# Fitting a helical minibinder to a RelE/ParE toxin

This site poses a problem of mixed chemistry: exposed hydrophobic side chains on a sheet lie between a flexible-looking loop and a cluster of aspartates, so a partner must bury greasy surface without stranding polar groups. The target was a type II toxin-antitoxin system RelE/ParE family toxin from the Parcubacteria group, possibly a single domain of it. All structures and binding effects here came from calculation, not experiment.

Target sequence: MNIIRTDDFESSFLKLPLEIQRLYSTQAKRFRENWRDPRLHIKKVRGLAHVFSFRITRRYRVLFYFQNAETAIFFDVDHRKDVYE

Starting binder, 92 residues: EERRLLRAFLSFISAIFANAQEAIDLLQNGESPEDIIRFREGFRASSASILDVKKHASDDDDFRFYFRIFIKLKNHFDRIFNRALRRFRERQ

In silico complex, binder last:
């Protein structure tokens, strides 16, 4: 799976704590090798067709969509507000 | 009431992005600059409708989350369309 990161993703990524940036690298490698890896905890975003997330940690997720069968577009990374509930 | 409005908003966003993705797929197959302009104009008109809904929506956390998704995908698709037109113009 090829990964393309949008400009908005890059801006959000640089604001993350460095520890989260390192953990992202581990998860991104897993995504490239097999996006169905259960350690990613991939979920469809409720109410939106074609938008998915995968977990960096319980608190942080990457939002993405599939441009085609071989390429995913990472467009956001953000803190998960609802995980603390 | 707000959940019904939110569902309509999400359906509209999903349709706009599905149409944009289909347009990008067609552009990769050698479309003309007139087609690129037409797709971009349609996408911008649909996106403007979403921005108007935001103006009237509450400051609900769910709405803010989905609007953030909308804005980031809109920016991404705008850049794709603009880049395609720029490449065509540079060949002239």
């Amino acid at each position: 799976m090829n990964i393309i990161r949008t400009d908005d993703f890059e801006s959000s990524f640089l604001k993350l704590p460095l520890e989260i940036q390192r953990l992202y690298s581990t998860q991104a490698k897993r995504f490239r090798e097999n996006w169905r890896d259960p350690r990613l905890h991939i979920k469809k975003v409720r109410g939106l067709a074609h938008v998915f997330s995968f977990r960096i940690t319980r608190r942080y997720r990457v939002l993405f969509y599939f441009q085609n069968a071989e390429t995913a577009i990472f467009f956001d990374v953000d803190h998960r507000k609802d995980v603390y509930e | 009431e707000e959940r019904r409005l939110l569902r309509a908003f999400l359906s509209f966003i999903s349709a706009i992005f599905a149409n944009a993705q289909e347009a990008i797929d067609l552009l990769q197959n050698g479309e003309s600059p007139e087609d690129i302009i037409r797709f971009r104009e349609g996408f911008r008109a649909s996106s403007a409708s979403i921005l108007d809904v935001k103006k009237h929506a509450s400051d609900d956390d769910d709405f803010r989350f989905y609007f953030r998704i909308f804005i980031k995908l809109k920016n991404h698709f705008d850049r794709i369309f603009n880049r395609a037109l720029r490449r065509f113009r540079e060949r002239q």

The binder met the target with its first and third helices. Each mutant was built on the best design so far, the current lead, and compared with it.

## The third helix, from loop to aspartates

The first mutant combined Y to Q at position 66 with R to K at position 79, and predicted binding was much weaker. Glutamine kept the hydrogen bond to the backbone of target R46 and still touched target L48, but lost target V45. Lysine retained the salt bridge to target D7, though not the packing. The missing aromatic ring was the likelier cause.

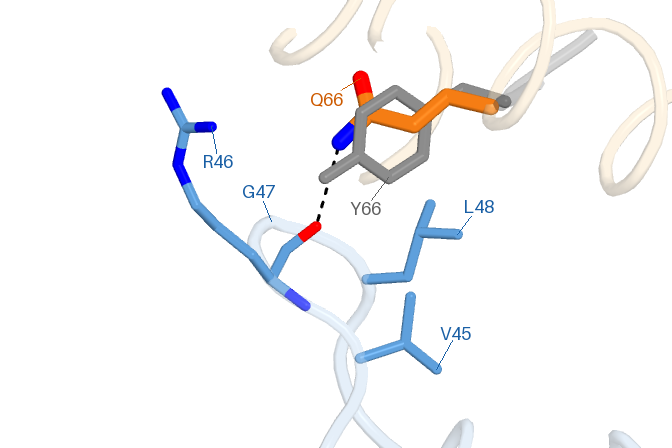
Y to Q at position 66 beside target V45, R46 and L48, with the old side chain gray, the new one orange and target residues blue. Throughout, dashed lines are the polar contacts of just the one model drawn; only those that persist from model to model count as bonds in the text.

Swapping R to M at position 68 and H to F at position 76 left predicted affinity about the same. Methionine gave up salt bridges to target D76 and D78 and simply leaned on D76. Phenylalanine stayed against target T6 and I73 but lost target Y65. New packing on target V83 may have compensated. The starting design remained the current lead.

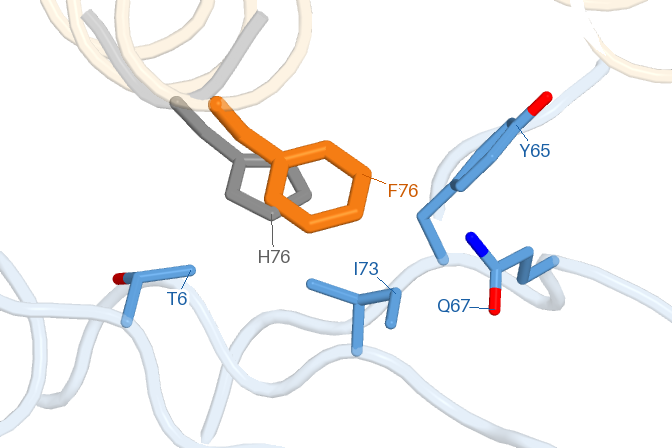
H to F at position 76, with target T6, Y65 and I73.

With I to H at position 69 and L to A at position 73, the predicted effect was strongly negative. The original side chains had together covered target L48, L63, Y65 and F75. The mutant could not be placed reliably, so its contacts are unknown, but a polar ring and a mere methyl group probably suited that hydrophobic patch poorly.

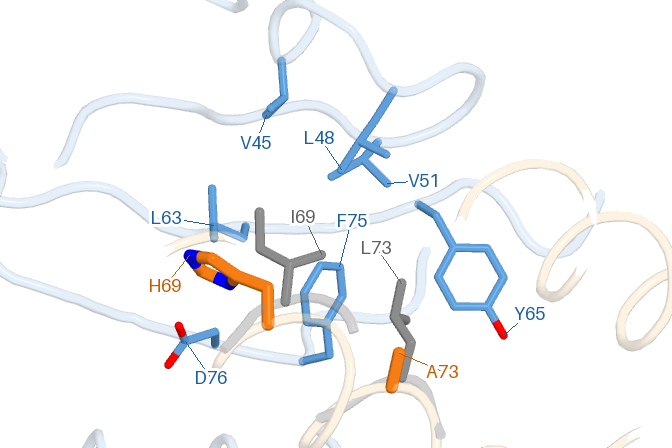
I to H at position 69 and L to A at position 73, overlaid on the earlier pose near target L48, L63, Y65 and F75.

D to W at position 25, paired with K to E at position 72, made little difference in silico and was not kept. Binder position 25 had no stable contact either way. Glutamate still lay against target D8 and D76, but lost the hydrogen bond to target S12 and replaced a salt bridge with like charges. Binder R68 picked up S12, perhaps softening the loss.

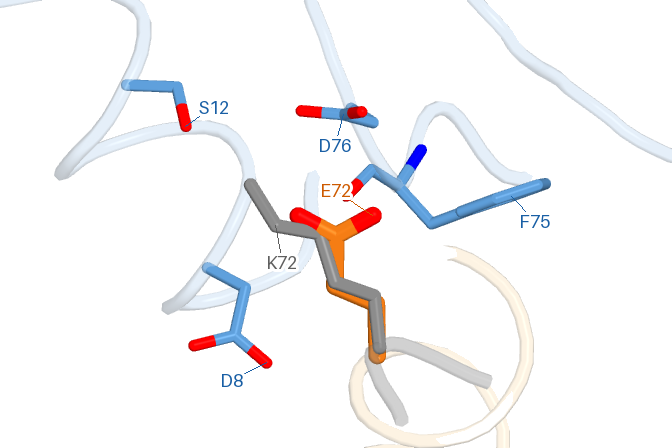
K to E at position 72, among target D8, S12 and D76.

The mutant with K to R at position 72 and L to I at position 73 was expected to enhance affinity, and became the current lead. Arginine kept lysine's contacts, added packing on target F75 and hydrogen-bonded to the backbones of target D8 and F75. Isoleucine covered target Y65 and F75 as leucine had. The broad guanidinium group, with its extra donors, plausibly explained the gain, although the swaps were not separated.

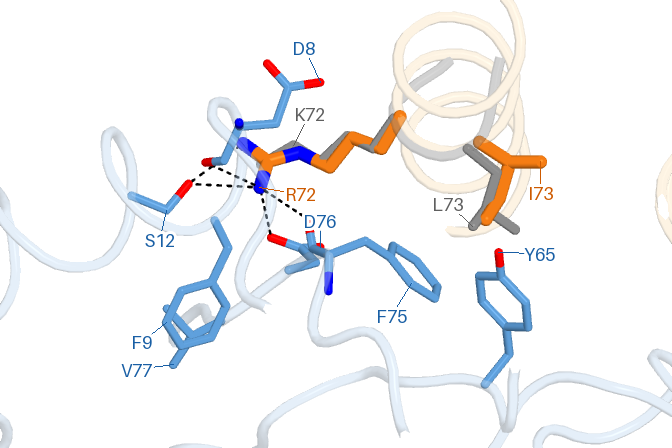
K to R at position 72 and L to I at position 73, with target D8, S12, Y65, F75 and D76.

## The first helix and the histidine loop

Three swaps, L to Q at position 10, A to G at position 18 and E to A at position 31, had an essentially neutral predicted effect and were set aside. Binder position 10 shifted from target L48 to G47, position 18 still only grazed target H50, and position 31 stayed clear. These positions apparently carried little load.

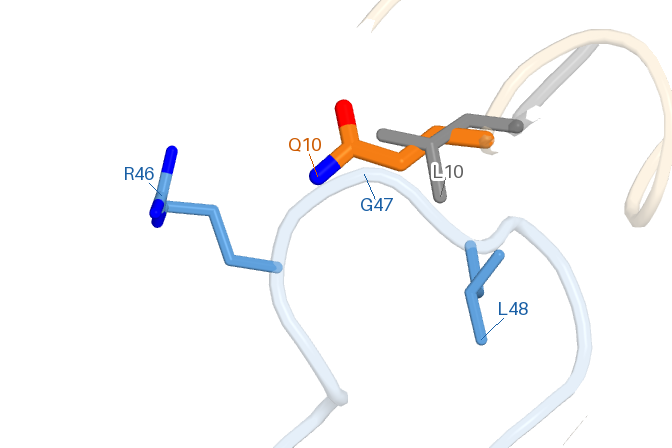
L to Q at position 10, next to target G47 and L48.

F to V at position 17, Q to I at position 21 and N to D at position 82 together outperformed the current lead in silico and replaced it. Valine kept target H50 but released V51 and Y65. Isoleucine, where glutamine had only brushed target Q67, settled against the target's H50 and Y65 rings, while binder position 82 made no lasting contact. Trimming one side chain may have let a hydrophobic neighbor a turn away fit better.

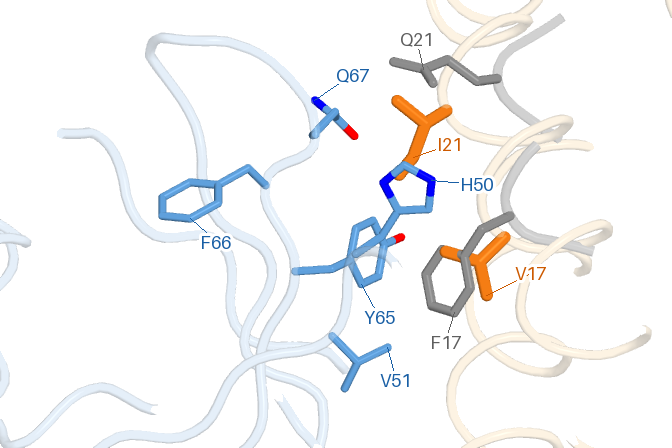
Q to I at position 21 and F to V at position 17, with target H50, V51, Y65 and Q67.

## The acidic cluster and the hydrophobic patch

R to Y at position 68 with R to H at position 72 was expected to reduce affinity sharply. Tyrosine hydrogen-bonded to target D76 and histidine to target D8, but both positions lost their salt bridges and their bonds to target S12. Histidine also missed the backbone of target F75. Since methionine had been tolerated at binder position 68, the shorter reach at 72 was the stronger suspect.

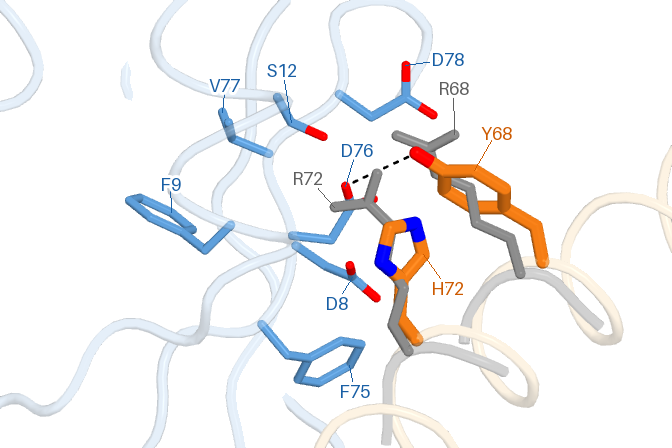
R to H at position 72 and R to Y at position 68, facing target D8, S12, D76 and D78.

Predicted binding was also far weaker after S to L at position 14 and F to L at position 65. At binder position 14, a hydrogen bond to the backbone of target A49 gave way to packing on target G47 and L48. The leucine at 65 scarcely reached target V45 and L63, which phenylalanine had covered. Crowding the loop and underfilling the patch could both have contributed.

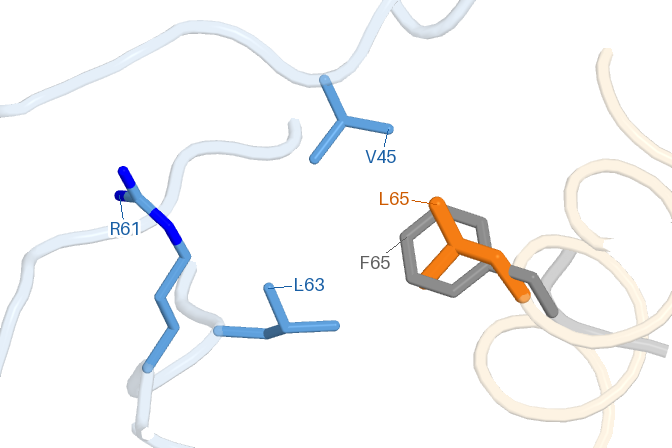
F to L at position 65, near target V45, R61 and L63.

D to E at position 52 and R to S at position 79 left predicted binding roughly unchanged, and the current lead stood. Binder position 52 had no stable contact, and serine abandoned the salt bridge and packing with target D7. That peripheral ion pair seemed dispensable, which pointed further toward position 66 as the first mutant's problem.

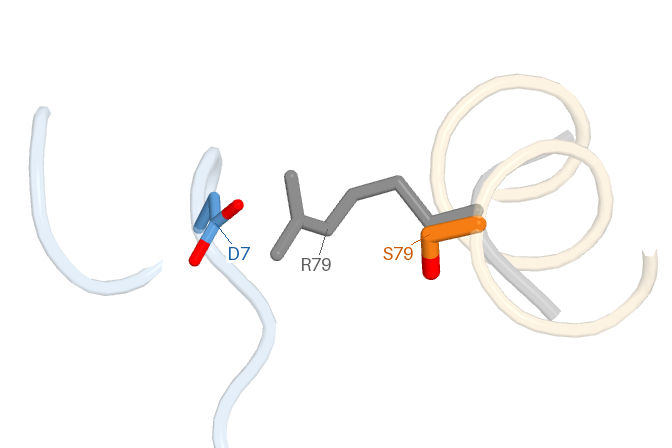
R to S at position 79, opposite target D7.

A mutant carrying S to P at position 14, I to L at position 73 and N to H at position 75 underperformed in silico. Leucine still covered target Y65 and F75, and histidine preserved the hydrogen bond to target D8. Proline touched target L48 but lost the bond to A49, and binder L10 left that loop. A distorted first helix was a reasonable explanation.

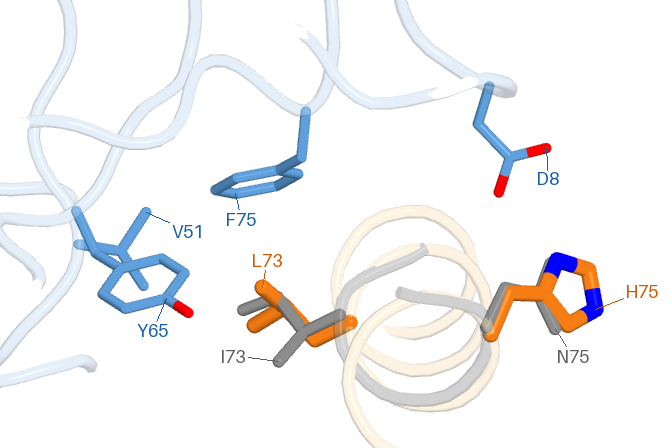
I to L at position 73 and N to H at position 75, with target D8, Y65 and F75.

For I to M at position 24 and I to L at position 69, the predicted effect was negative. Methionine rested on target Q67 as isoleucine had. Leucine kept target L63 and F75 but traded L48 for the charged D76, suggesting that side-chain branching mattered even at equal size.

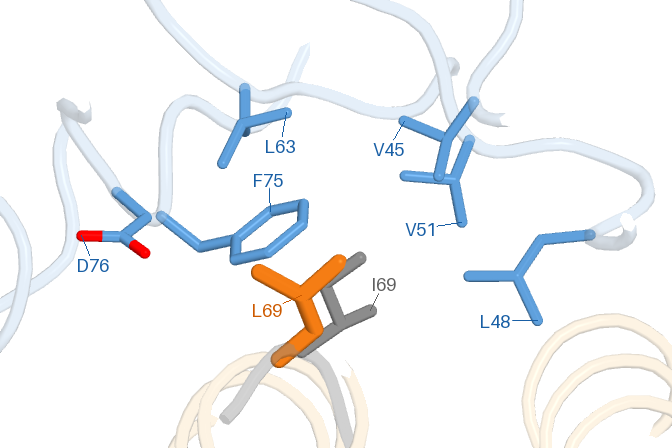
I to L at position 69, surrounded by target L48, L63, F75 and D76.

## The second helix

I to L at position 36 plus G to S at position 42 weakened predicted binding. Neither binder position touched the target consistently, before or after, so the contacts offered no explanation.

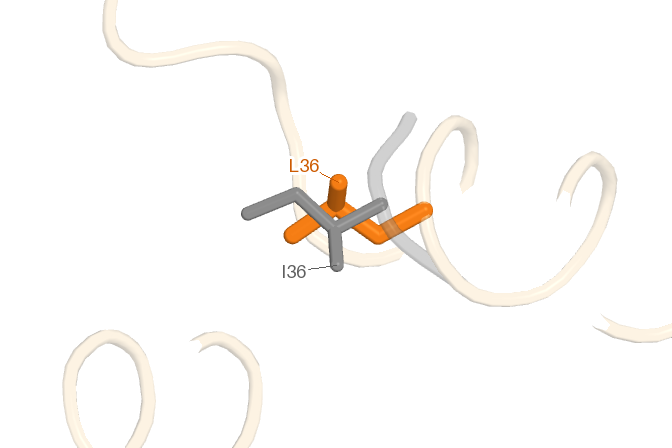
I to L at position 36, with no target residue near enough to draw.

## Around the target's tyrosine and glutamine

L to F at position 10 and I to M at position 73 were expected to reduce affinity substantially. Phenylalanine made only glancing contact with target G47 and L48, and binder S14 lost its bond to target A49. Methionine retained target Y65 and F75. Given that glutamine had been tolerated at binder position 10, the cost may have come from the ring's bulk or from methionine's flexibility.

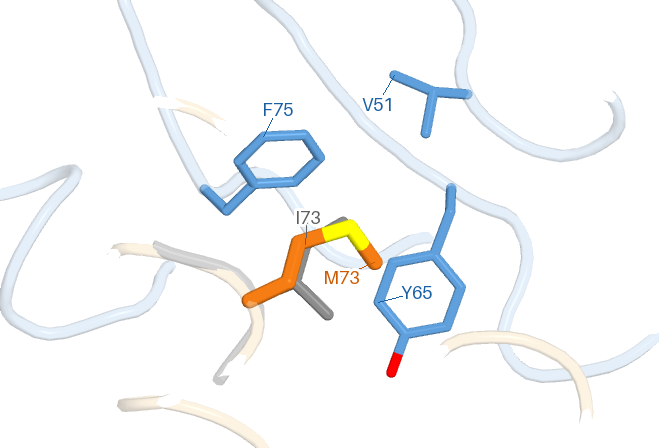
I to M at position 73, against target V51, Y65 and F75.

With V to P at position 17 and Q to Y at position 28, the mutant underperformed badly in silico. Proline still met target H50, while tyrosine lost glutamine's faint contact with target Q67. Binder I21 came away from target H50 and Y65, as might happen if proline, lacking an amide hydrogen, bent the helix.

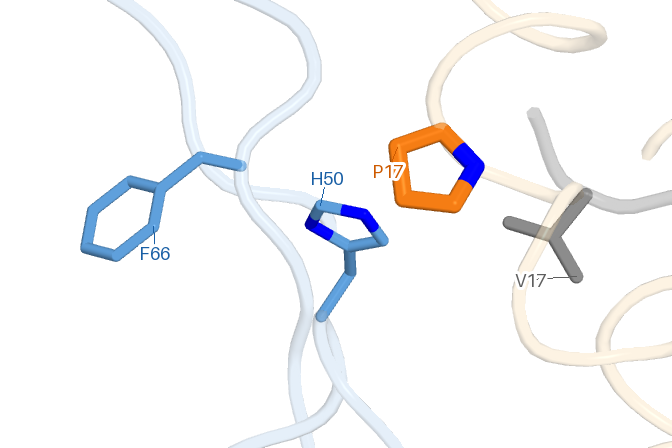
V to P at position 17 near target H50 and F66, with the old binder overlaid on the new pose.

S to M at position 14, R to L at position 72 and F to W at position 77 had a large negative predicted effect. Methionine lost the backbone bond to target A49. Leucine preserved arginine's packing but none of its polar contacts, and tryptophan hydrogen-bonded to target Y65 instead of packing on it. Binder I21 also disengaged, so blame could not be assigned to one swap.

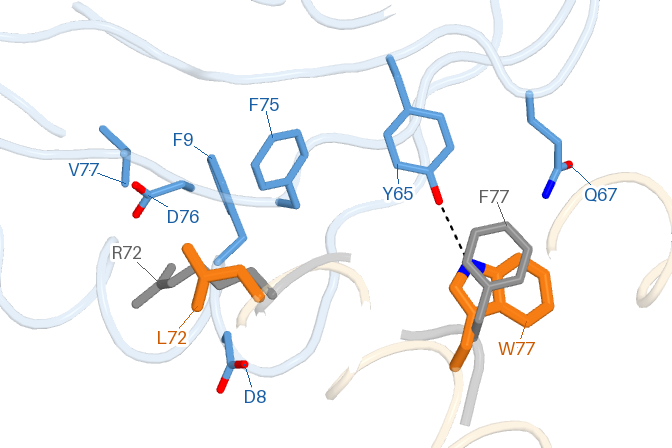
R to L at position 72 and F to W at position 77, with target D8, Y65, F75 and D76.

Predicted binding was weaker with I to S at position 21, I to V at position 24 and Y to H at position 66. Valine kept target Q67, and histidine kept tyrosine's contacts with target R46 and L48. Serine, however, left target H50 and Y65, and a new backbone-to-backbone bond with target Q67 apparently did not repay that lost packing.

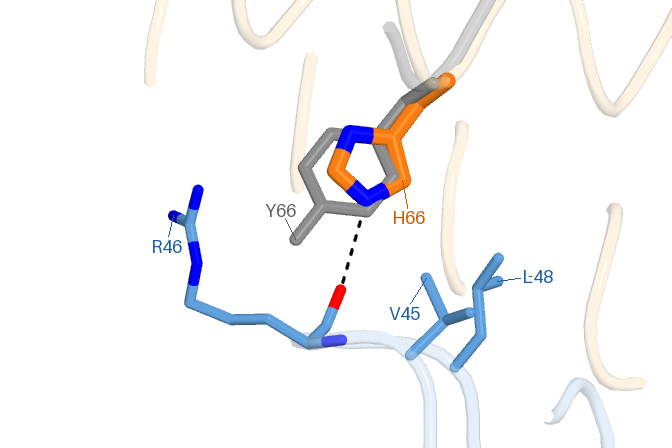
Y to H at position 66, beside target V45, R46 and L48.

I to Q at position 24 with Q to E at position 28 gave stronger predicted binding and became the current lead. Glutamine kept the packing on target Q67 and added hydrogen bonds to it and to target Y65, while position 28 still only skimmed Q67. Binder E22 and D25 bonded to target H50 and Q67, respectively, as binder L10, I13 and S14 lost earlier loop contacts. An amide probably matched this polar rim better than a hydrocarbon.

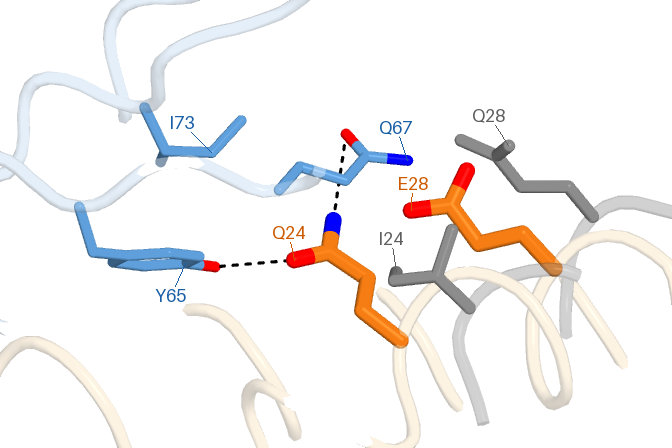
I to Q at position 24 and Q to E at position 28, with target Y65, Q67 and I73.

## What the site asks of a binder

That mutant was the best overall, with a confidently modelled interface and much stronger predicted binding than the start. It carried the new binder residues V17, I21, Q24, E28, R72, I73 and D82.

Final sequence: EERRLLRAFLSFISAIVANAIEAQDLLENGESPEDIIRFREGFRASSASILDVKKHASDDDDFRFYFRIFIRIKNHFDRIFDRALRRFRERQ

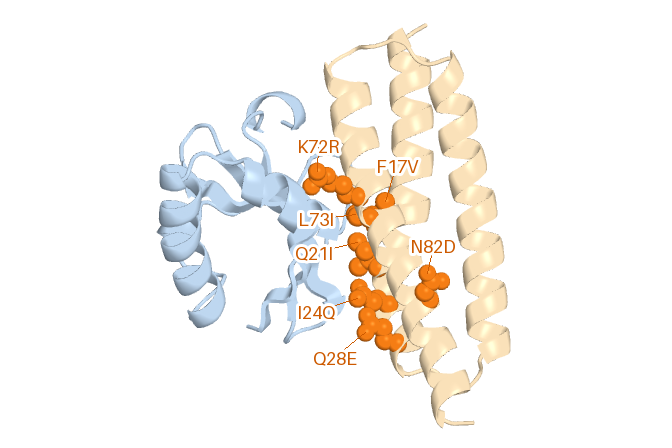
The final complex, with the target pale blue, the binder pale orange and side chains changed from the start as orange spheres.

The predictions favored a hydrophobic center on the third helix: aromatic residues at binder positions 65 and 66, against target V45, L63 and L48, and isoleucines at 69 and 73, over target F75. Beside it, they favored arginine at binder position 72, reaching target D76, S12 and nearby backbone. On the first helix, they preferred a small serine at 14, a compact hydrophobic residue at 21 against target H50 and Y65, and polar partners around 24 for target Q67.

Because swaps came in groups, these preferences remain inferences. The salt bridges from binder positions 68 and 79 looked optional. The predictions argued against prolines in the first helix, bulky residues at 14, histidine or leucine at 72, and smaller or more polar side chains in the hydrophobic center.